How do you hold on to a protein surface that mixes oily side chains, charged groups and exposed backbone? Covering the oily parts pays, but every polar group you bury gives up its water and needs a partner in return. That is the problem posed by this site on a bacterial nucleoside diphosphate kinase.

Here is the target: MEQTLVLIKPDAVQRGLVGKIISRFEEKGLKITALKMEQISQERAEAHYREHRGKAFYQDLIEFITSGPLVAMILQGPGAIETVRRLMGDTAGTTPGTIRGDWAEGLTRNLVHGSDSPESAAREIEIFFG

And here is our starting minibinder, 78 residues long: MSENSYYFNRFAKIFYRLYRKARREVIASGNGANKKAILRLLKKLLKEELASDPDGEKYLKFVNVNDEKDIDILDKTF

Here is the predicted structure of the unmutated complex.
Amino acid sequence: MEQTLVLIKPDAVQRGLVGKIISRFEEKGLKITALKMEQISQERAEAHYREHRGKAFYQDLIEFITSGPLVAMILQGPGAIETVRRLMGDTAGTTPGTIRGDWAEGLTRNLVHGSDSPESAAREIEIFFG
Amino acid sequence: MSENSYYFNRFAKIFYRLYRKARREVIASGNGANKKAILRLLKKLLKEELASDPDGEKYLKFVNVNDEKDIDILDKTF
């Protein structure tokens, strides 16, 4: 059964959206197989964002994701990776009915992360739960 | 706050606003939410906005406004 890594980012936690976001995933039949809340270390954030190390905004990504508690989850279901990403919506939050379309407030403060491929999901699950 | 973080935060707000504007305009023109058309218009809007902004030069390190692929990467990163 396909698994994906989901983060409910510090902005969503701070705004009290955790329950609303989890509900969206469960309504689509995705099963939560692991869940924790933590403020992640710089080392874990750097592992997660490894592909962006050379970008001018890299340090801003690190500072944001470590700025407060986040919720990390493993979700399971047929086509879970694509289902989560469809439920998230686009980066600009332009699609009504998606998590970002309904609640996102900006580019970096965009509430959620979901793995973009099976390879990324396996790597990210190891980073957050391994 | 570092100078880089100050300008990145301001750039992120500009990018977000212009992305939403580009999407609305493409949909209004009858193309639906066509991603390629949105990126093309977003590129145009970013070039115009940053050229007219007194701090425009500060934002150019975060994106190559002449390259749709760089703009698409920003969209995908966040």
């Amino acid at each position: 059964m396909e698994q994906t890594l989901v983060l409910i980012k510090p902005d969503a936690v701070q705004r009290g959206l955790v329950g609303k976001i989890i509900s969206r995933f469960e309504e689509k039949g995705l099963k939560i197989t692991a869940l924790k809340m933590e403020q992640i270390s710089q080392e874990r954030a750097e592992a997660h964002y490894r592909e962006h190390r050379g970008k001018a905004f890299y340090q801003d990504l690190i500072e944001f994701i470590t700025s407060g508690p986040l919720v990390a989850m493993i979700l399971q279901g047929p086509g879970a990776i694509e289902t989560v990403r469809r439920l998230m919506g686009d980066t600009a939050g332009t699609t009504p009915g998606t998590i970002r379309g309904d609640w996102a407030e900006g580019l970096t403060r965009n509430l959620v992360h979901g793995s973009d491929s099976p390879e990324s999901a396996a790597r990210e699950i190891e980073i957050f739960f391994g | 706050m570092s100078e880089n973080s100050y300008y990145f935060n301001r750039f992120a707000k500009i990018f977000y606003r212009l992305y939403r504007k580009a999407r609305r305009e493409v949909i209004a023109s009858g193309n639906g939410a066509n991603k390629k058309a949105i990126l093309r218009l977003l590129k145009k809007l970013l070039k115009e906005e940053l050229a007219s902004d007194p701090d425009g030069e500060k934002y150019l390190k975060f994106v190559n406004v002449n390259d749709e692929k760089d703009i698409d990467i920003l969209d995908k990163t966040f």

Every structure and outcome you will meet is a model's prediction, not an experimental measurement.

The binder meets the target mainly with its first helix, its fourth helix and its very last residue. Each candidate makes one mutation in the parent sequence, meaning the best design so far, and replaces that parent only by improving on it.

## Candidate 1: F78->A

Where F78->A is made, this binder's predicted affinity slips. In the parent, this terminal phenylalanine rests against target F57, L61, L107 and T108, while its backbone hydrogen-bonds to target R100. The alanine variant cannot be placed reliably, so we can only infer that a methyl group leaves too much of this largely oily patch uncovered.

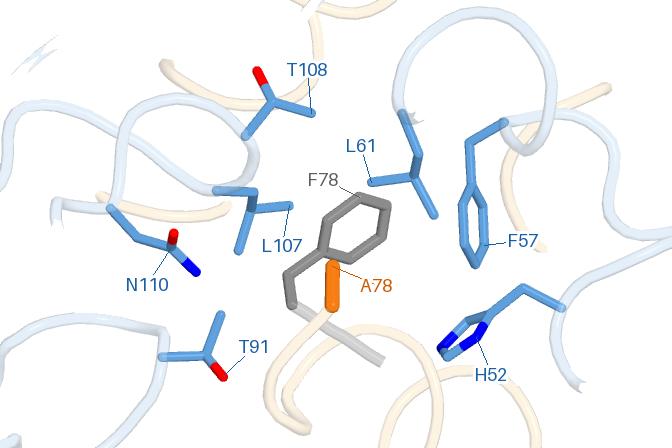
F78->A, with the old side chain in gray, the new one in orange, and target residues including F57, L61, L107 and T108 in blue. Only one of the repeated predictions is pictured each time, with dashes for its possible hydrogen bonds; only those that persist from model to model count as bonds in the text.

## Candidate 2: R20->H

For the R20->H variant, the computed strength of binding shrinks. From the binder's first helix, R20 hydrogen-bonds to the backbone of target A92 and G93. We have no dependable structure for the variant, but histidine, shorter and mostly uncharged, probably serves those carbonyls less well.

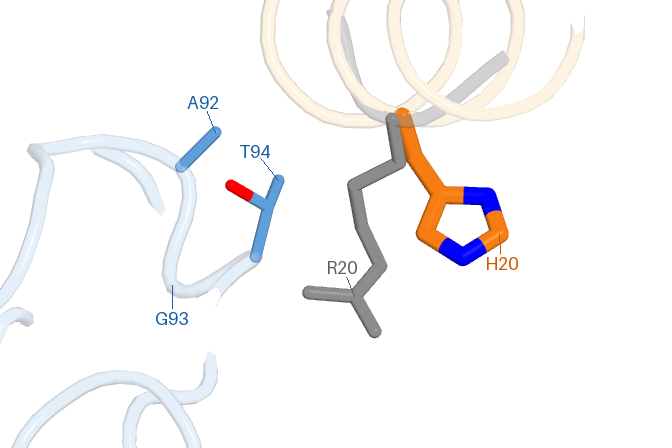
R20->H laid onto the parent's pose, beside target A92, G93 and T94.

## Candidate 3: D75->H

Against the target, the D75->H form is predicted to perform worse than the parent sequence. D75, in the binder's fourth helix, hydrogen-bonds to target T91 through both backbone and side chain. Histidine's placement is uncertain; perhaps its broad, polar ring fits awkwardly against that threonine.

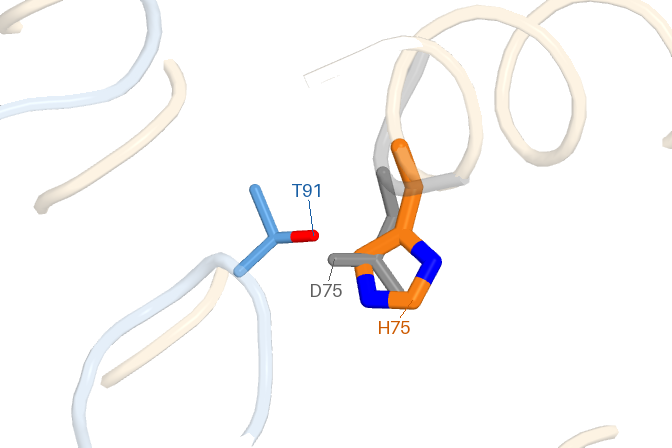
D75->H next to target T91.

## Candidate 4: F8->R

Once F8->R is made, the modelled interaction with the target is undermined. F8 projects from the binder's first helix onto target F57, D60 and T108. No trustworthy arrangement emerges for arginine, but a flexible, charged side chain is plausibly a poor substitute where one aromatic ring meets another.

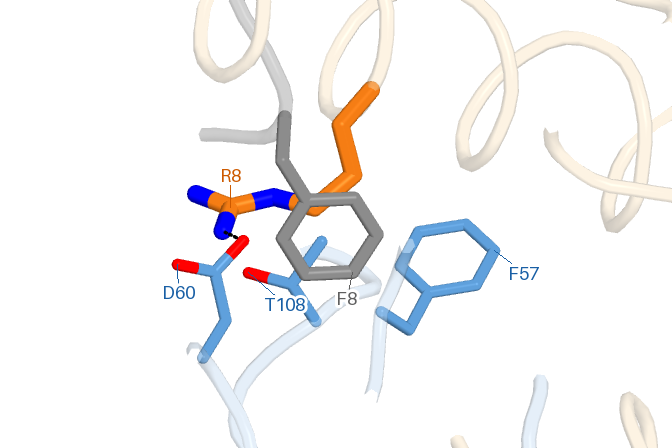
F8->R among target F57, D60 and T108.

## Candidate 5: S5->D

Following S5->D, the complex shows impaired binding in the prediction. Near the start of the binder's first helix, S5 hydrogen-bonds to target D60. The variant's geometry is unresolved, though the chemistry suggests a reason: we lose a hydrogen-bond donor and bring a negative charge toward another one.

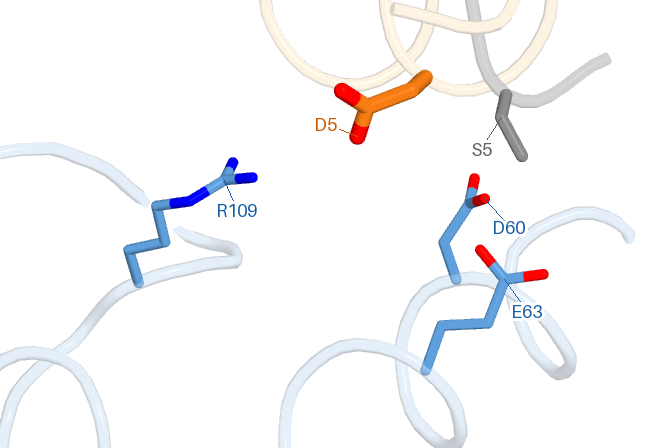
S5->D with target D60, E63 and R109.

## Candidate 6: D75->G

Now consider D75->G: predicted binding worsens. Glycine removes the side chain that hydrogen-bonds to target T91, and it also tends to loosen helices. Either lost contact or a less stable fourth helix could be responsible, and without a reliable structure we cannot separate them.

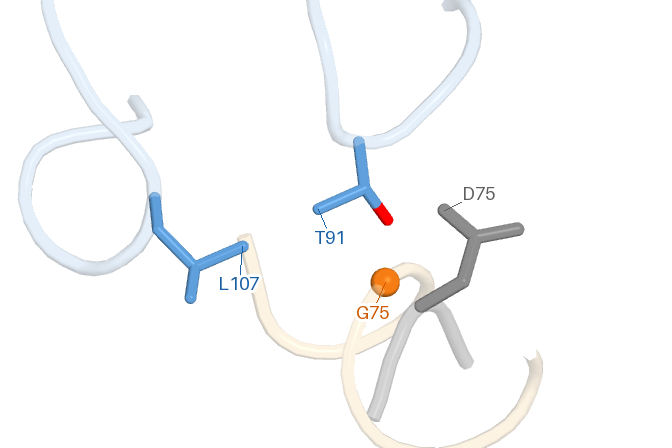
D75->G laid onto the parent's pose, near target T91 and L107.

## Candidate 7: F8->L

Where F8->L is made, the expected affinity slips. Leucine keeps the position hydrophobic, yet the complex has no well-defined pose. The inference is that greasiness alone is insufficient, and that the surface around target F57, D60 and T108 prefers a broad, flat ring.

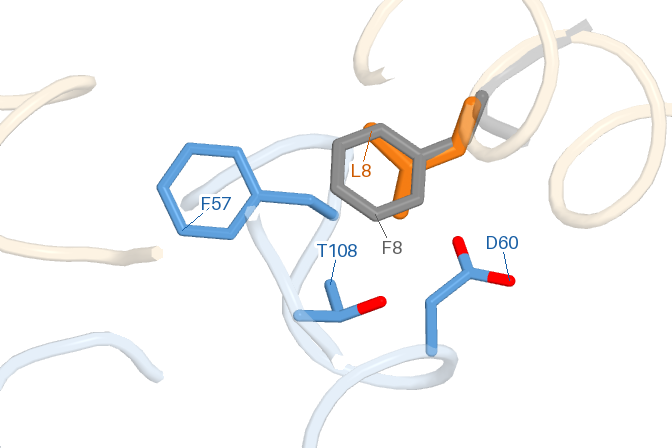
F8->L laid onto the parent's pose, with target F57, D60 and T108.

## Candidate 8: T77->A

For the T77->A variant, the predicted strength of binding grows. In the binder's fourth helix, threonine touches target H52, F57 and L61; alanine keeps H52 and F57. Elsewhere, binder Y16, R20 and R23 gain packing against target L107, A92 and D90, respectively, while binder F8 leaves target T108 and R23 loses its hydrogen bond to the backbone of target T94.

Alanine favors helices and has no hydroxyl to bury, which may let the binder settle more comfortably. We carry this mutation forward.

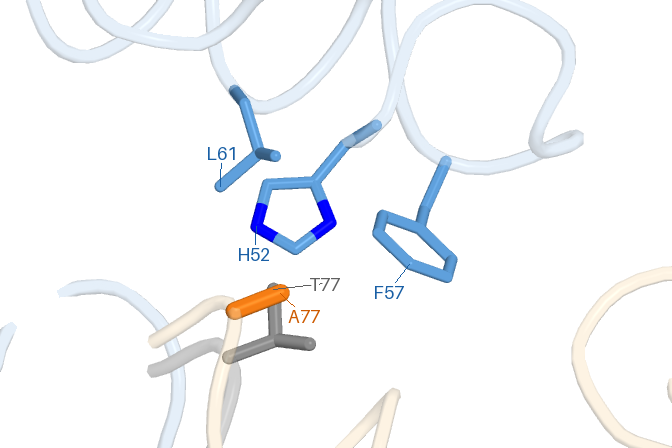
T77->A beside target H52, F57 and L61.

## Candidate 9: A77->L

The A77->L form is computed to perform worse against the target than our new parent sequence. Alanine sits against target H52 and F57, whereas leucine yields no convincing placement. With both threonine and leucine ranking below alanine, space here seems to be tight.

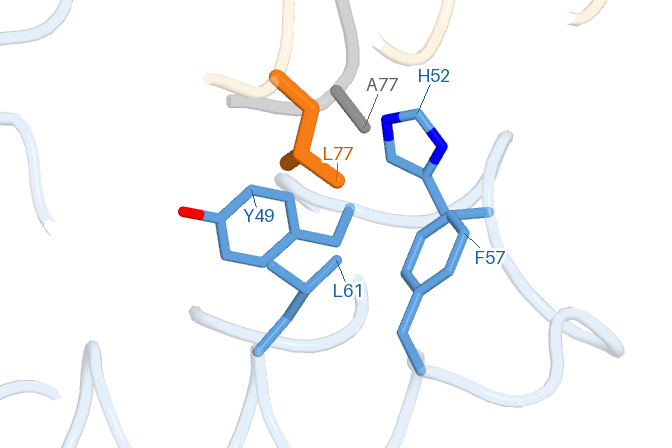
A77->L with target Y49, H52, F57 and L61.

## Candidate 10: F8->V

Once F8->V is made, the predicted interaction is severely undermined. The parent's ring lies against target F57 and D60, and we cannot say with confidence where valine goes. Being short and branched near the backbone, it probably fails to reach that surface and may also strain the first helix.

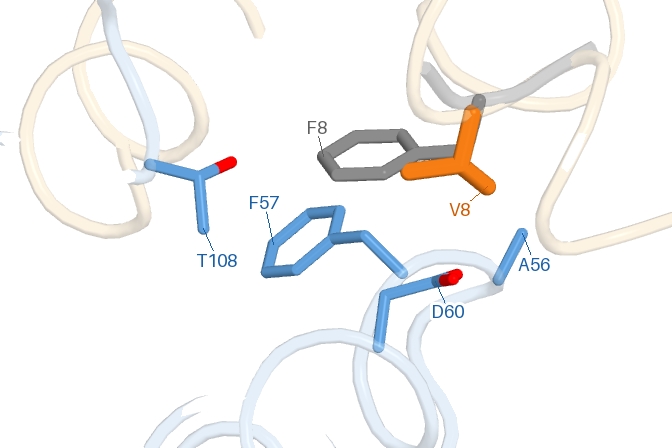
F8->V laid onto the parent's pose, facing target A56, F57, D60 and T108.

## Candidate 11: L74->S

Following L74->S, the modelled complex shows essentially unchanged binding. Leucine, in the binder's fourth helix, leans on target F57; serine instead touches target T91 and hydrogen-bonds to it through its own backbone.

Binder S2 and S5 gain hydrogen bonds to target E63, while binder R20 and R23 lose some packing on the target loop from D90 to T94. These gains and losses may simply cancel. The parent stays.

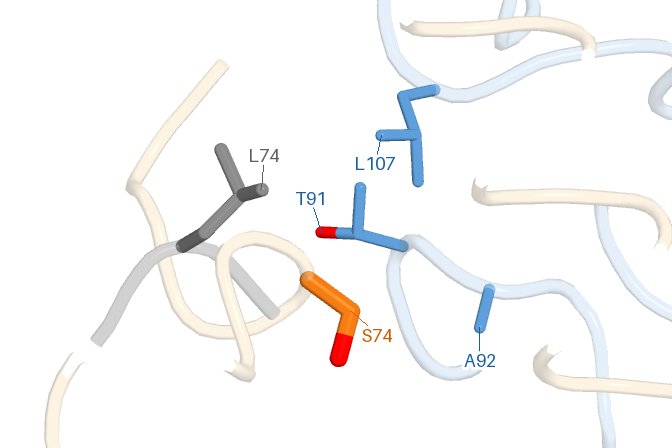
L74->S with the old binder laid onto the new pose, near target T91, A92 and L107.

## Candidate 12: L74->F

Now consider L74->F: computed binding improves. Phenylalanine keeps leucine's contact with target F57 and also reaches target L107, and binder F8 regains its contact with target T108. The larger ring appears to bridge hydrophobic side chains on a target helix and a target loop. F74 joins A77 in the parent sequence.

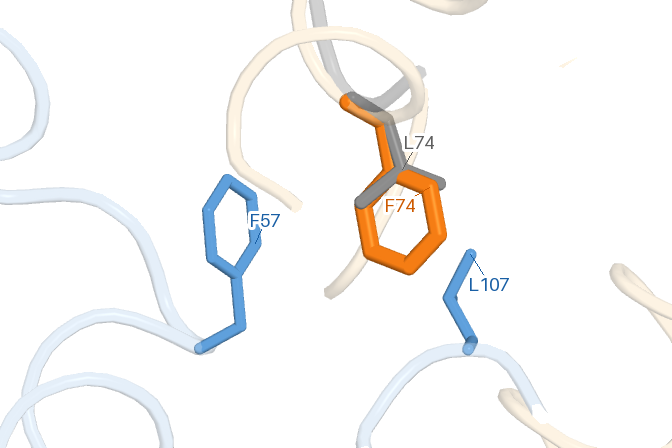
L74->F with target F57 and L107.

## Candidate 13: F8->K

Where F8->K is made, predicted affinity falls steeply. Lysine still touches target F57 and D60, and even forms a salt bridge with D60, but it loses T108. Farther along the helix, binder Y16, Y19 and R23 lose packing against target G106, A92 and T94, respectively. The charge pair apparently cannot repay the loss of the ring.

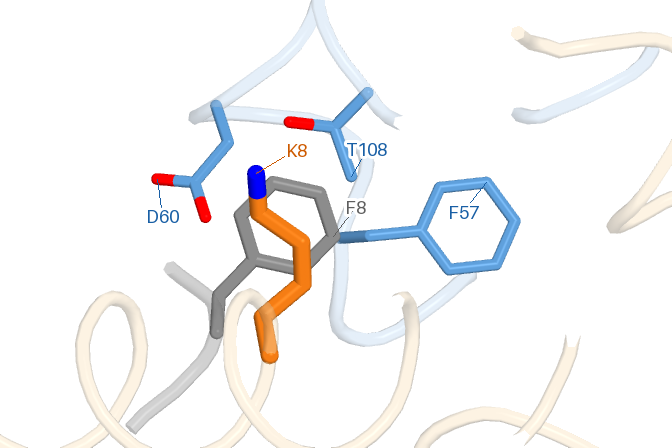
F8->K among target F57, D60 and T108.

## Candidate 14: F8->R

For the F8->R variant, this time on the current parent, the expected strength of binding shrinks sharply. Like lysine, arginine keeps target F57 and D60, forms a salt bridge with D60 and gives up T108. Binder Y16 also loses target G106, and binder F78 loses target T108 and its backbone hydrogen bond to target K9. Again, replacing the ring seems to unsettle distant parts of the interface.

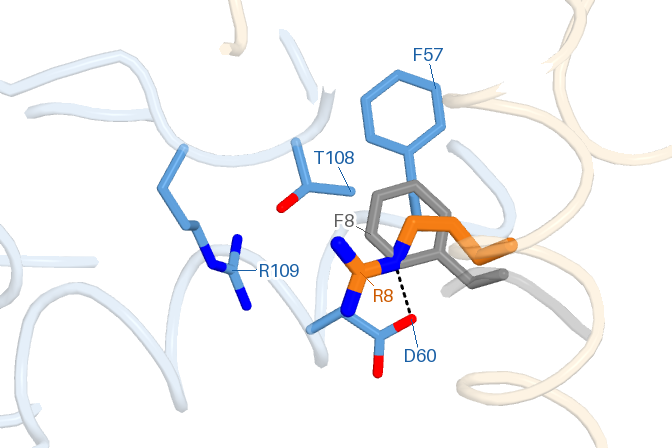
F8->R with target F57, D60, T108 and R109.

## Candidate 15: D75->I

Against the target, the D75->I form is predicted to perform far better than the parent sequence. Aspartate's hydrogen bond to target T91 gives way to packing, and binder Y19 now touches T91 too. Meanwhile binder F8 and F78 lose target T108, and binder R23 loses a hydrogen bond to target T95.

Why might this trade pay? Threonine has a methyl group as well as a hydroxyl, and isoleucine may cover it without the cost of stripping water from a charge. Histidine and glycine, tried on an earlier parent, offer no comparable oily surface. We carry I75 forward.

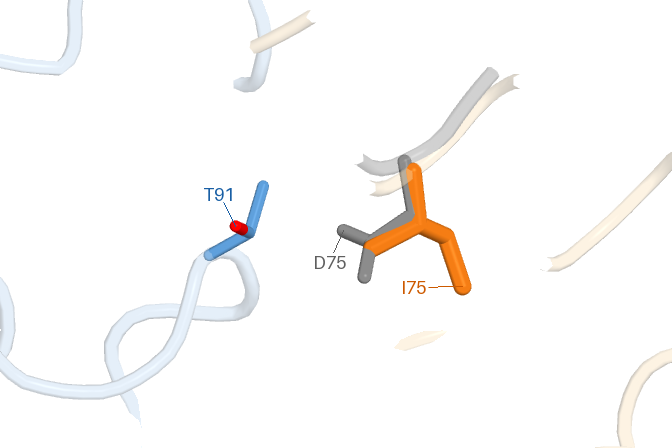
D75->I next to target T91.

## Candidate 16: Y16->W

Once Y16->W is made, the modelled interaction is preserved at about the parent's level. Tyrosine, in the binder's first helix, lies against target A92, E105, G106 and L107. Tryptophan keeps these, adds target A104, and hydrogen-bonds to the backbone of target T91 and A92; binder F8 and F78 gain packing too. The contacts do not explain why this brings no benefit. We keep tyrosine.

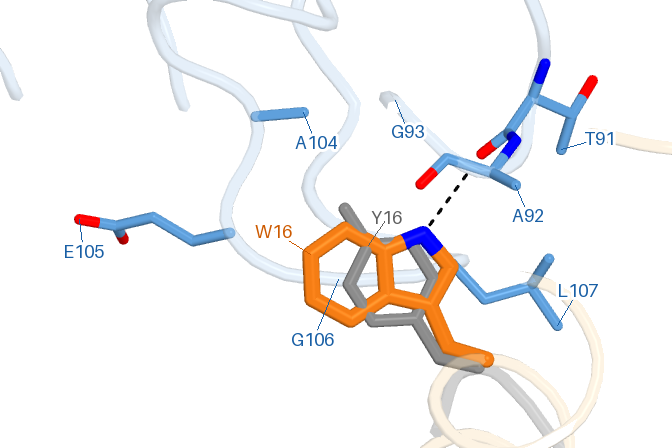
Y16->W with target T91 to G93 and A104 to L107.

## Candidate 17: S52->R

Following S52->R, the complex shows roughly unchanged predicted binding. This position lies in the binder's second helix, where neither serine nor arginine makes lasting contact with the target, which probably explains the indifference. The parent keeps its serine.

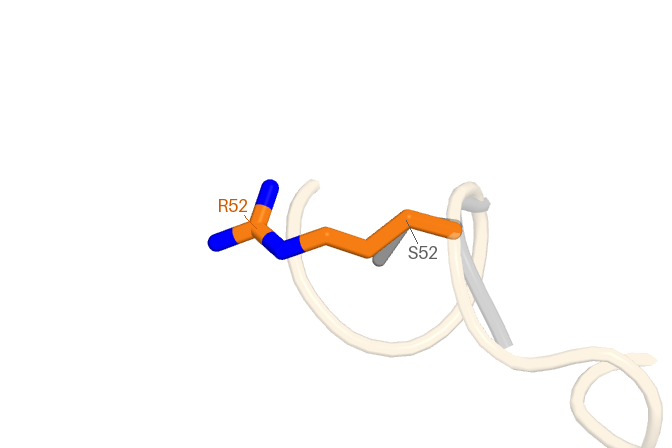
S52->R, with no target residue close enough to be drawn.

## What this target asks of a binder

The best design overall carries T77->A, L74->F and D75->I. It is predicted to bind far better than the start, with a confidently modelled interface.

Its sequence is: MSENSYYFNRFAKIFYRLYRKARREVIASGNGANKKAILRLLKKLLKEELASDPDGEKYLKFVNVNDEKDIDIFIKAF

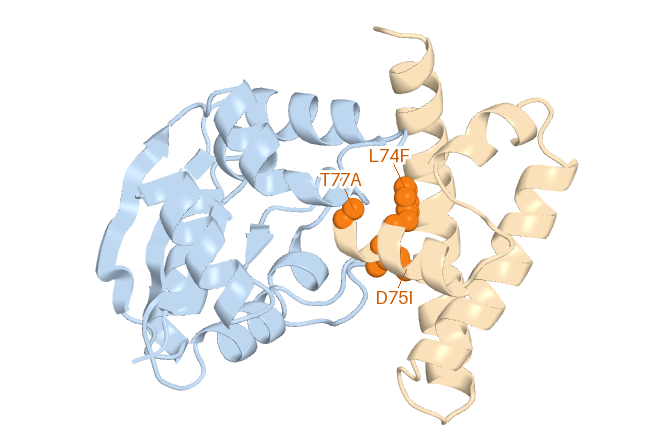
The whole final complex, with the target in pale blue, the binder in pale orange, and side chains that differ from the start as orange spheres.

So what do the predictions favor? First, aromatic rings over the target's hydrophobic patch: binder F8 against target F57, F74 spanning target F57 and L107, and F78 against target L61 and L107. Beside them, they favor a small residue at binder position 77, facing target H52 and F57, and a hydrophobic one such as isoleucine at position 75, covering target T91.

Around that core, they favor well-matched polar groups: serine at binder position 5 for target D60, and the long reach of arginine at position 20 for the backbone of target A92 and G93. Position 16 accepts either tyrosine or tryptophan, and position 74 tolerates serine about as well as leucine, although phenylalanine beats both.

The predictions argue against an aliphatic or positively charged residue at binder position 8, an acid at 5, histidine at 20, histidine or glycine at 75, bulk at 77, and removing the ring at 78. On this modelled surface, a new salt bridge or hydrogen bond is no guarantee of progress; the gains come with nonpolar side chains sized to the space available.